# Design review: a nanobody against a Bacillaceae HNH domain-containing protein

The starting design was a nanobody (VHH) with no reliably predicted way of sitting on its target, an HNH domain-containing protein from Bacillaceae. Every structure and binding effect described here was predicted by computation, not measured.

Target sequence: MLMAMLTTCSHGKLIPIGTTCDCNKQTVARIKREPSDVDKLRNTHRWKRIVQPRIIERDGCVCQRCLIKYGIITTSKLSAHHIKPASKYIELFFDESNLVCLCMTCNRQLGTKEQLDFNYEIPNEYEYKL

Starting binder sequence: EVQLVESGGGLVQPGGSLRLSCAASGFTGPILAMSWVRQAPGKGLEWVATILGRGGRTDYVDSVKGRFTISRDNAKKSLYLQMNSLRAEDTAVYYCAAYERVKGGGGSAPEYRGQGTLVTVSS

Backbone model:
Amino acid sequence: MLMAMLTTCSHGKLIPIGTTCDCNKQTVARIKREPSDVDKLRNTHRWKRIVQPRIIERDGCVCQRCLIKYGIITTSKLSAHHIKPASKYIELFFDESNLVCLCMTCNRQLGTKEQLDFNYEIPNEYEYKL
Amino acid sequence: EVQLVESGGGLVQPGGSLRLSCAASGFTGPILAMSWVRQAPGKGLEWVATILGRGGRTDYVDSVKGRFTISRDNAKKSLYLQMNSLRAEDTAVYYCAAYERVKGGGGSAPEYRGQGTLVTVSS
Repeated sequence: MLMAMLTTCSHGKLIPIGTTCDCNKQTVARIKREPSDVDKLRNTHRWKRIVQPRIIERDGCVCQRCLIKYGIITTSKLSAHHIKPASKYIELFFDESNLVCLCMTCNRQLGTKEQLDFNYEIPNEYEYKL
Repeated sequence: EVQLVESGGGLVQPGGSLRLSCAASGFTGPILAMSWVRQAPGKGLEWVATILGRGGRTDYVDSVKGRFTISRDNAKKSLYLQMNSLRAEDTAVYYCAAYERVKGGGGSAPEYRGQGTLVTVSS
């Protein structure tokens, strides 16, 4: 019962249903920034306009971690998250089997871990219409 | 106008089964996901199950796994919840919810919810 029901606050953070968002109090560790080949790839037309939108569409335009781990539909602030982090596996940057659609909160919580904390499978067949 | 109409609720003994239906109409765009949520007397809303509009992926709250099955029939524009091995704690008003895709990306998907159907599990 305790953690089974979550919702997304107005800022995109996962919070227990019936609680208030504390986004103003959230502490985010400062990440040391360096110019990198990964940064260059993220700025490409291929990533921004082709691959990332395709992954979001493939995963039904919802955060897969919210859905699978928490049972919550989250549709805002979505991006393609690298399962194996691009900083260590740059050859997998565009590999669609290494990508999963996550919201910003889930993306930050997983960070640069090399595996997901939920059981994810790429969809085989795709049909939007009901 | 979007409409979601639930049906199939009723009174059933513990261990029994019910099948809920939700008829959907009026959507102008693709449906991202459909869900069942429930509200027991005097309690808040509890998410029960979700089926994605793409690929048919499903997920359930732990308390109903193995007993409930969510499904859809795209030709009939209907969502279903097969409820087996019902328990007294499953007593609730069950609501169908749908999340429509927003064109152009970004922003929140509009949520639509029906008026609910009552399930009472009583010995």

Residues are numbered sequentially along each chain, not by an antibody scheme. Each variant was made from the baseline, the best design up to that point, and compared with it.

## Binder position 52 in CDR2

The first variant combined L52I in CDR2 with Y99D in CDR3. Without a dependable pose, neither Leu52 nor Tyr99 of the binder had assignable partners. The pair was expected to reduce affinity. The variant could not be placed reliably either, so no contacts explained the result.

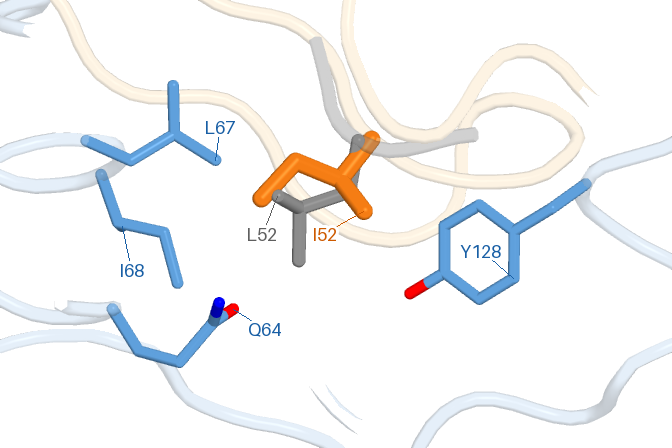
L52I near target Gln64, Leu67, Ile68 and Tyr128, with the old side chain in gray, the new one in orange and target residues in blue. In every panel, a dashed line is a polar contact in that particular model; the discussion ignores those that don't recur across predictions.

L52I was then made alone, moving the branch point of the unplaced leucine closer to the backbone. This too was expected to reduce affinity, and the pose remained uncertain. Isoleucine was therefore unfavorable even without Y99D.

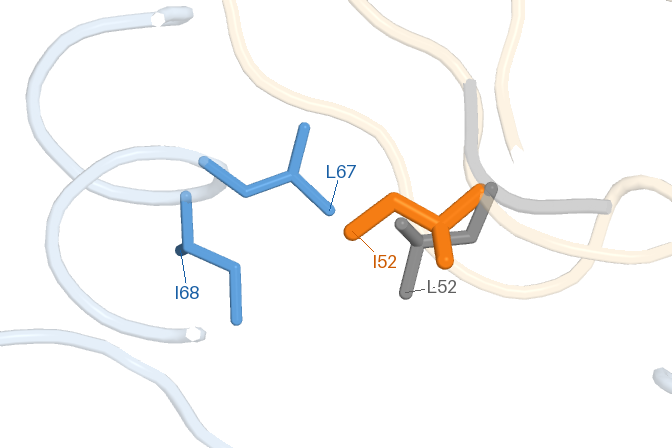
L52I beside target Leu67 and Ile68.

L52F replaced the same leucine with an aromatic residue. It was expected to enhance affinity greatly, and the variant became the baseline. The binder now took a defined pose, with Phe52 resting against target Asp59, Gly60, Val62 and Leu67. A broad, flat ring probably covered the exposed backbone around Gly60 and reached the nearby hydrophobic side chains better than either branched residue could.

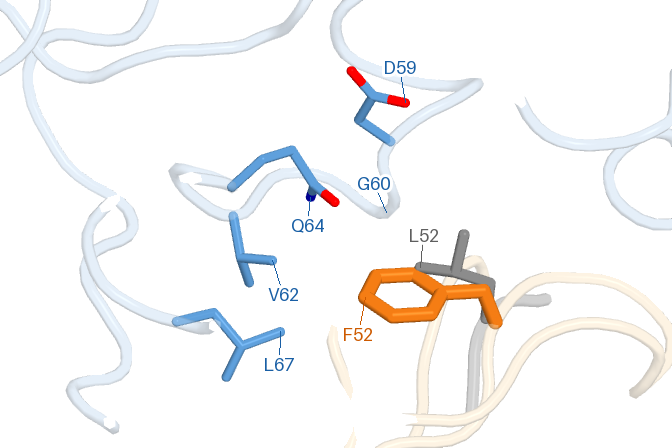
L52F among target Asp59, Gly60, Val62, Gln64 and Leu67.

## CDR1 and the base of CDR3

S35F enlarged a CDR1 serine that only grazed target Ile73. The mutation was expected to reduce affinity. Phe35 did pack against Ile73, and binder Asp59 met target Ile68, but binder Arg54, Tyr99 and Val102 lost their respective contacts with target Glu127, Val62 and Cys61. The added bulk may have gained local packing at the expense of the fit of the other loops.

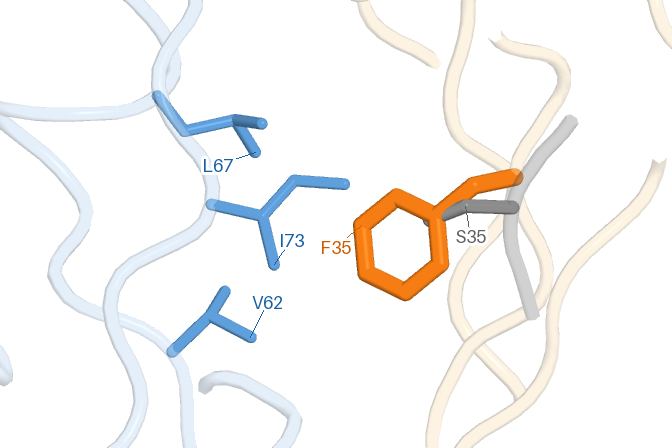
S35F with target Val62, Leu67 and Ile73.

The next variant paired L32A with Y99F. Binder Leu32 had lain against target Glu57, Gly60 and Cys61, and binder Tyr99 against target Val62, Ile73 and Thr75. Together the mutations were expected to enhance affinity, and both were carried forward.

Ala32 still touched Gly60 and Cys61, while Phe99 kept all of the tyrosine's partners. Elsewhere, binder Arg57 gained a salt bridge to target Asp59, binder Arg54 traded target Glu127 for Tyr128, and binder Phe52 left target Val62 and Leu67. Removing a hydroxyl may have suited the largely nonpolar patch, and a shorter residue at 32 may have let the loops settle, but neither mutation was tested alone.

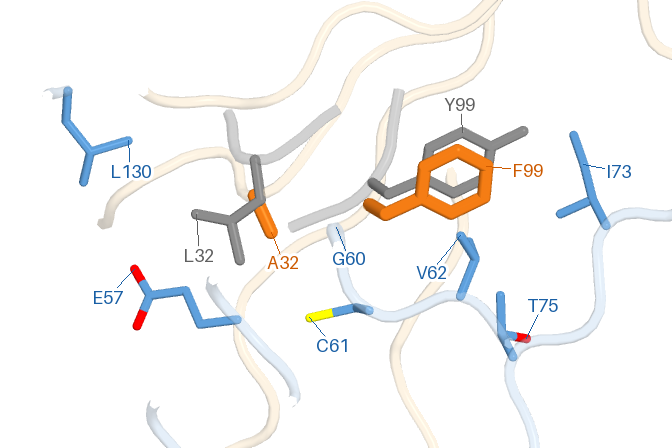
Y99F and L32A with target Glu57, Gly60, Cys61, Val62, Ile73, Thr75 and Leu130.

## The loops around target Glu57 and Asp59

F52Q and R101H came together. In the new baseline, binder Phe52 lay on target Asp59, Gly60 and Gln64, and binder Arg101 packed against target Glu57 and formed a salt bridge with it. This variant was expected to reduce affinity sharply, and it had no reliable pose. Glutamine lacks the ring's flat hydrophobic face, and histidine is shorter than arginine and mostly uncharged, so either change could have been responsible.

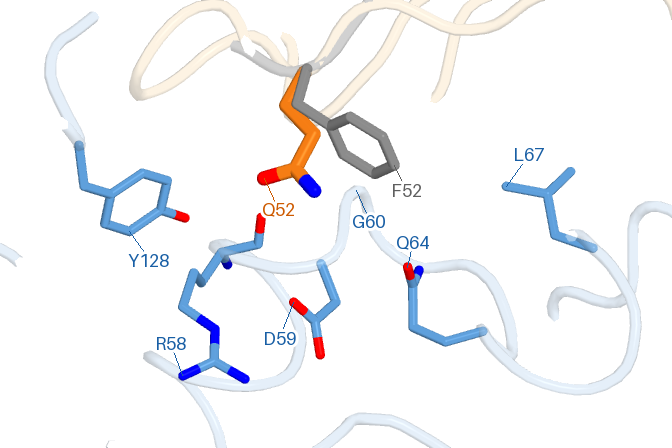
F52Q with target Arg58, Asp59, Gly60, Gln64, Leu67 and Tyr128.

Another variant joined S35G to R57H. Binder Ser35 had only its glancing contact with target Ile73, whereas binder Arg57 formed the salt bridge to target Asp59, hydrogen-bonded to Gln64 and leaned on Tyr120. A large reduction in affinity was expected, and the binder's placement became uncertain. Loss of the arginine's interactions seemed the likelier cause, although glycine could also have loosened the binder's fold.

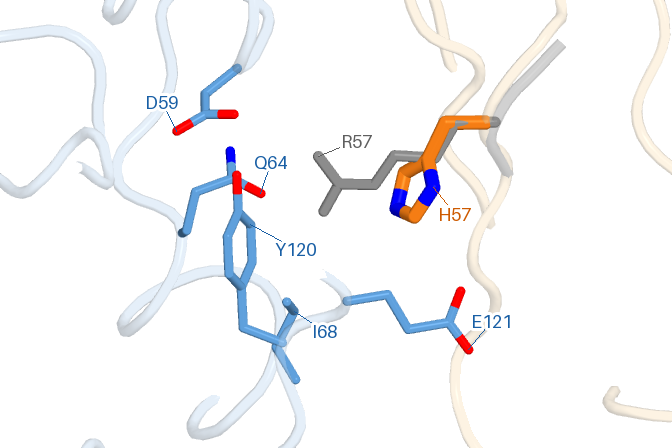
R57H facing target Asp59, Gln64, Ile68, Tyr120 and Glu121.

R57Y replaced that same arginine, this time alongside S108N. Binder Ser108 had touched target Ser76 and hydrogen-bonded to the backbone of Lys77. The combination was expected to reduce affinity greatly, and no dependable pose emerged. Tyrosine can pack and donate a hydrogen bond but cannot supply a positive charge, which may have mattered. The share due to Asn108 could not be separated.

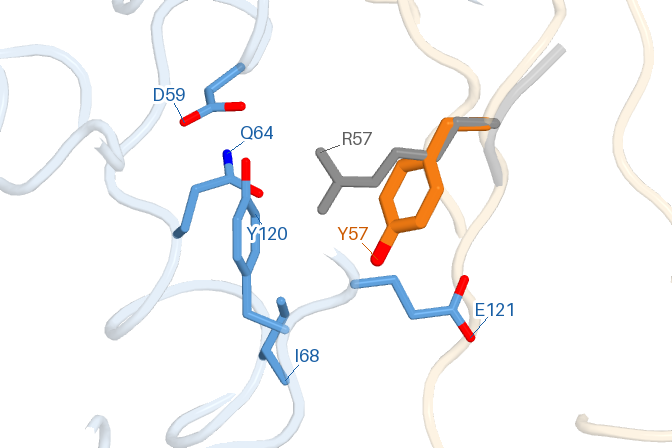
R57Y facing target Asp59, Gln64, Ile68, Tyr120 and Glu121.

T50N and R101Y changed a threonine that just brushed target Leu67 and the arginine paired with target Glu57. They were expected to reduce affinity. The pose shifted, leaving Tyr101 against target Ile56, Cys61 and Leu78 and Asn50 in marginal contact with Ile73.

Binder Pro30, Ala33 and Phe52 picked up target Cys61, Ile73 and Leu67, respectively. However, binder Ala32 and Ala33 came off target Gly60, and framework Trp47 came off Leu67. The new hydrophobic contacts apparently did not repay the lost salt bridge and the poorer fit over Gly60.

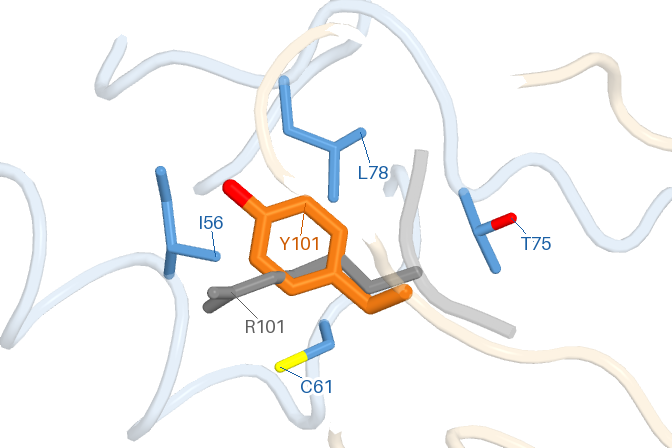
R101Y with target Ile56, Cys61, Thr75 and Leu78.

## The CDR2 face and its edges

F52I was combined with G55S. Binder Phe52 covered target Asp59, Gly60 and Gln64, and binder Gly55 shared a backbone hydrogen bond with target Glu127. Affinity was expected to be much reduced, and the variant lacked a trustworthy pose. This agreed with the earlier result for isoleucine at 52, though serine might also have strained a turn suited to glycine.

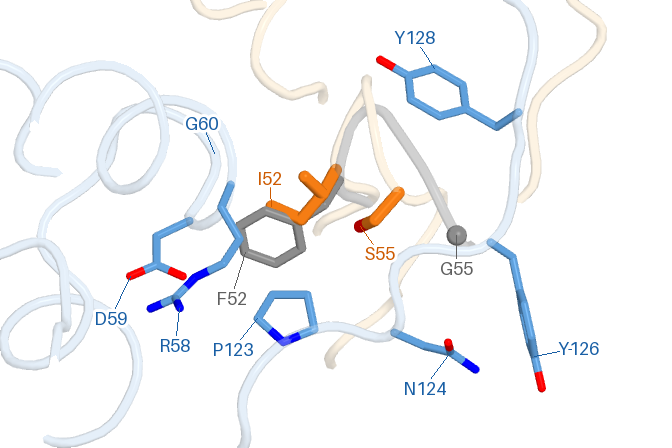
F52I and G55S with target Arg58, Asp59, Gly60, Pro123, Asn124, Tyr126 and Tyr128.

S35L and D59I put hydrophobic side chains at two lightly engaged binder positions: Ser35, near target Ile73, and Asp59, near target Ile68. The variant was expected to reduce affinity. Leu35 packed against Ile73 and Ile59 against target Leu67 and Ile68, while binder Arg72 gained a hydrogen bond to the backbone of target Lys129.

In CDR3, however, Gly107 lost its backbone hydrogen bonds to target Lys77 and Leu78, as did Ala109 to target Thr75. As with S35F, a larger residue at 35 coincided with losses in CDR3, suggesting that it disturbed the loop's seating, though Ile59 may have contributed.

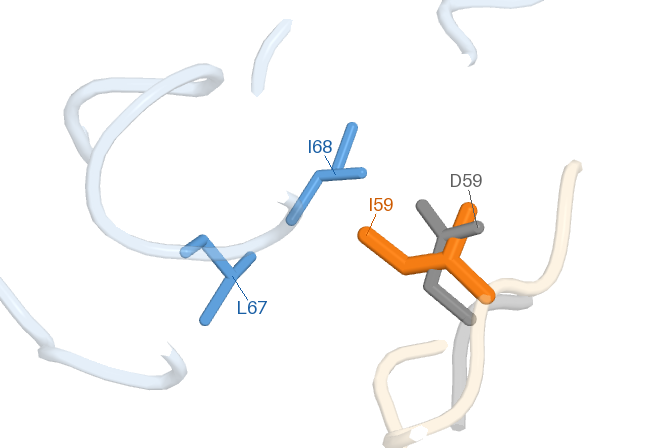
Binder mutation D59I beside target Leu67 and Ile68.

R57S, made alone, shortened the binder arginine that reached target Asp59, Gln64 and Tyr120. It was expected to reduce affinity severely, and the binder could no longer be placed with confidence. This isolated the importance of Arg57. Its combination of reach and positive charge, which serine, histidine and tyrosine all lack, was the probable reason.

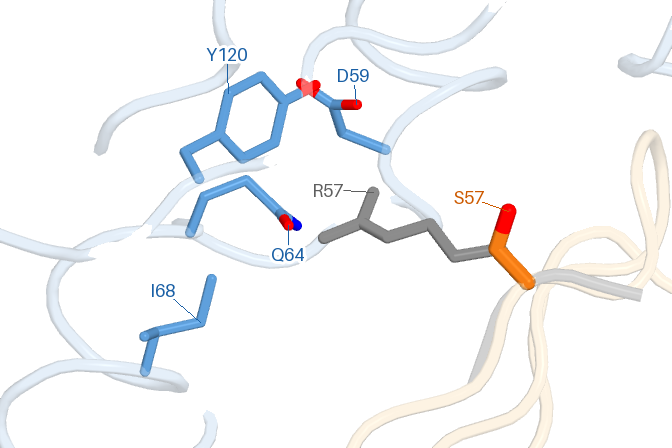
R57S with target Asp59, Gln64, Ile68 and Tyr120.

## CDR3 and the surface around target Gly60

G107F added a ring to the CDR3 glycine whose backbone paired with those of target Lys77 and Leu78. A steep reduction in affinity was expected. With no reliable pose the cause stayed uncertain, but the bulky ring may have kept the two backbones from approaching closely enough to bond.

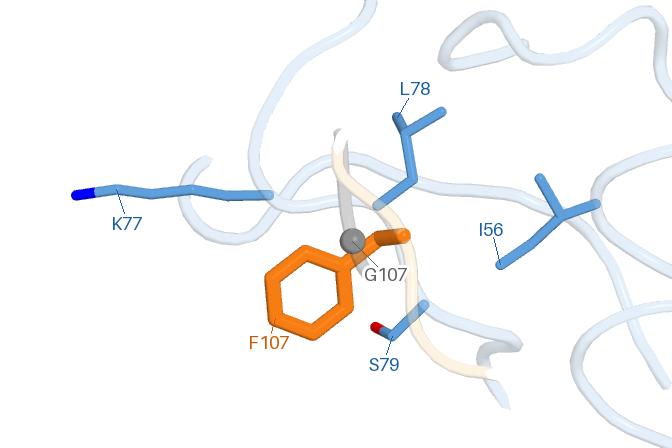
G107F near target Ile56, Lys77, Leu78 and Ser79.

F52I and F99R replaced two binder rings, one on target Asp59, Gly60 and Gln64 and the other on Val62, Ile73 and Thr75. The pair was expected to reduce affinity greatly, and the defined pose was lost. A charge would plausibly be costly against Val62 and Ile73, but every variant with Ile52 had fared poorly, so the effect of Arg99 itself remained unknown.

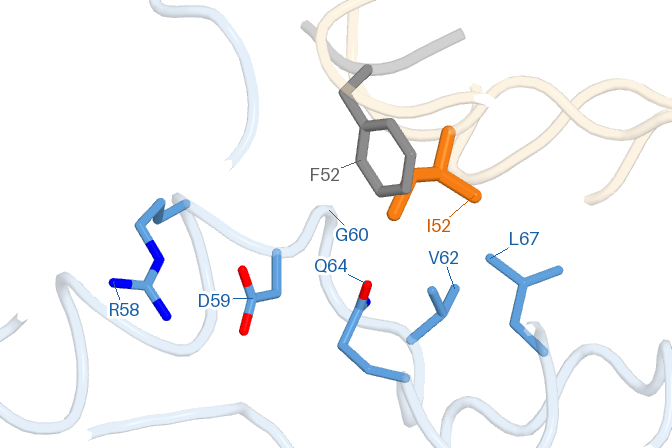
F52I with target Arg58, Asp59, Gly60, Val62, Gln64 and Leu67.

A33S and G107N altered the binder alanine resting on target Gly60 and the glycine bonded to target Lys77 and Leu78. This variant was expected to enhance affinity and became the baseline. Ser33 kept the packing on Gly60 and added a hydrogen bond to its backbone. Asn107 preserved the backbone pairing and also packed against Lys77, showing that glycine was not required there. Binder Arg54 lost contact with target Tyr128. Both mutations seemed to add to an existing fit, and neither could be credited alone.

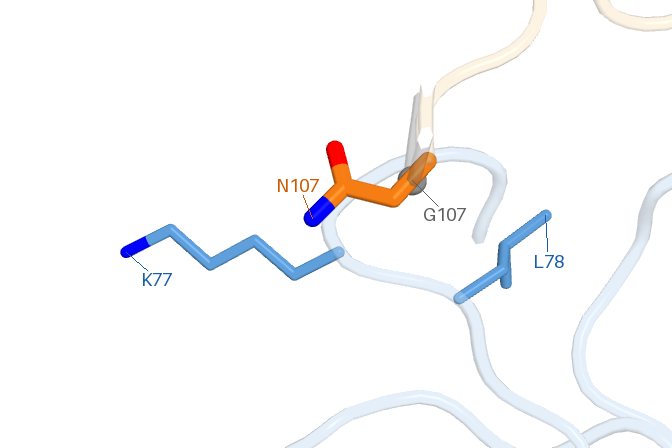
G107N beside target Lys77 and Leu78.

## The interface as a whole

That last variant was the best overall, carrying L32A, A33S, L52F, Y99F and G107N. Relative to the start, these mutations were expected to enhance affinity greatly, although confidence in the predicted interface was only moderate.

Final binder sequence: EVQLVESGGGLVQPGGSLRLSCAASGFTGPIASMSWVRQAPGKGLEWVATIFGRGGRTDYVDSVKGRFTISRDNAKKSLYLQMNSLRAEDTAVYYCAAFERVKGGGNSAPEYRGQGTLVTVSS

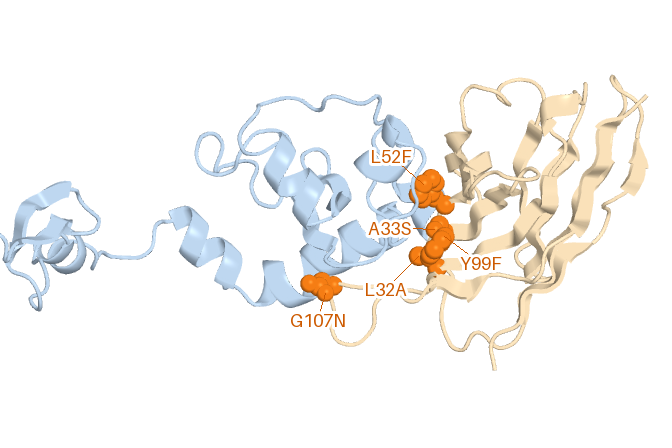
The whole final complex, with the target in pale blue, the binder in pale orange and side chains that differ from the start as orange spheres.

The predictions favored a binder that closely covered the target stretch from Glu57 to Gln64. Phenylalanine at binder position 52, over target Asp59 and Gly60, and arginine at 57, paired with target Asp59, had the firmest support because single mutations isolated both. Evidence from paired mutations favored a small Ala32 and a hydrogen-bonding Ser33 near target Gly60, a nonpolar Phe99 against target Val62, Ile73 and Thr75, and a positive Arg101 opposite target Glu57.

Around this center, the favored pose kept binder Trp47 on target Leu67, Gly71 and Ile73, and binder Arg54 on target Leu130. Binder residues 107 to 109 hydrogen-bonded to the backbone of target Thr75, Lys77 and Leu78, an arrangement that accommodated glycine or asparagine at 107.

The predictions disfavored isoleucine at 52, uncharged replacements for Arg57, phenylalanine at 107 and bulky hydrophobic residues at 35. Extra hydrophobic packing brought no predicted benefit when it came at the cost of a salt bridge or the existing CDR3 contacts.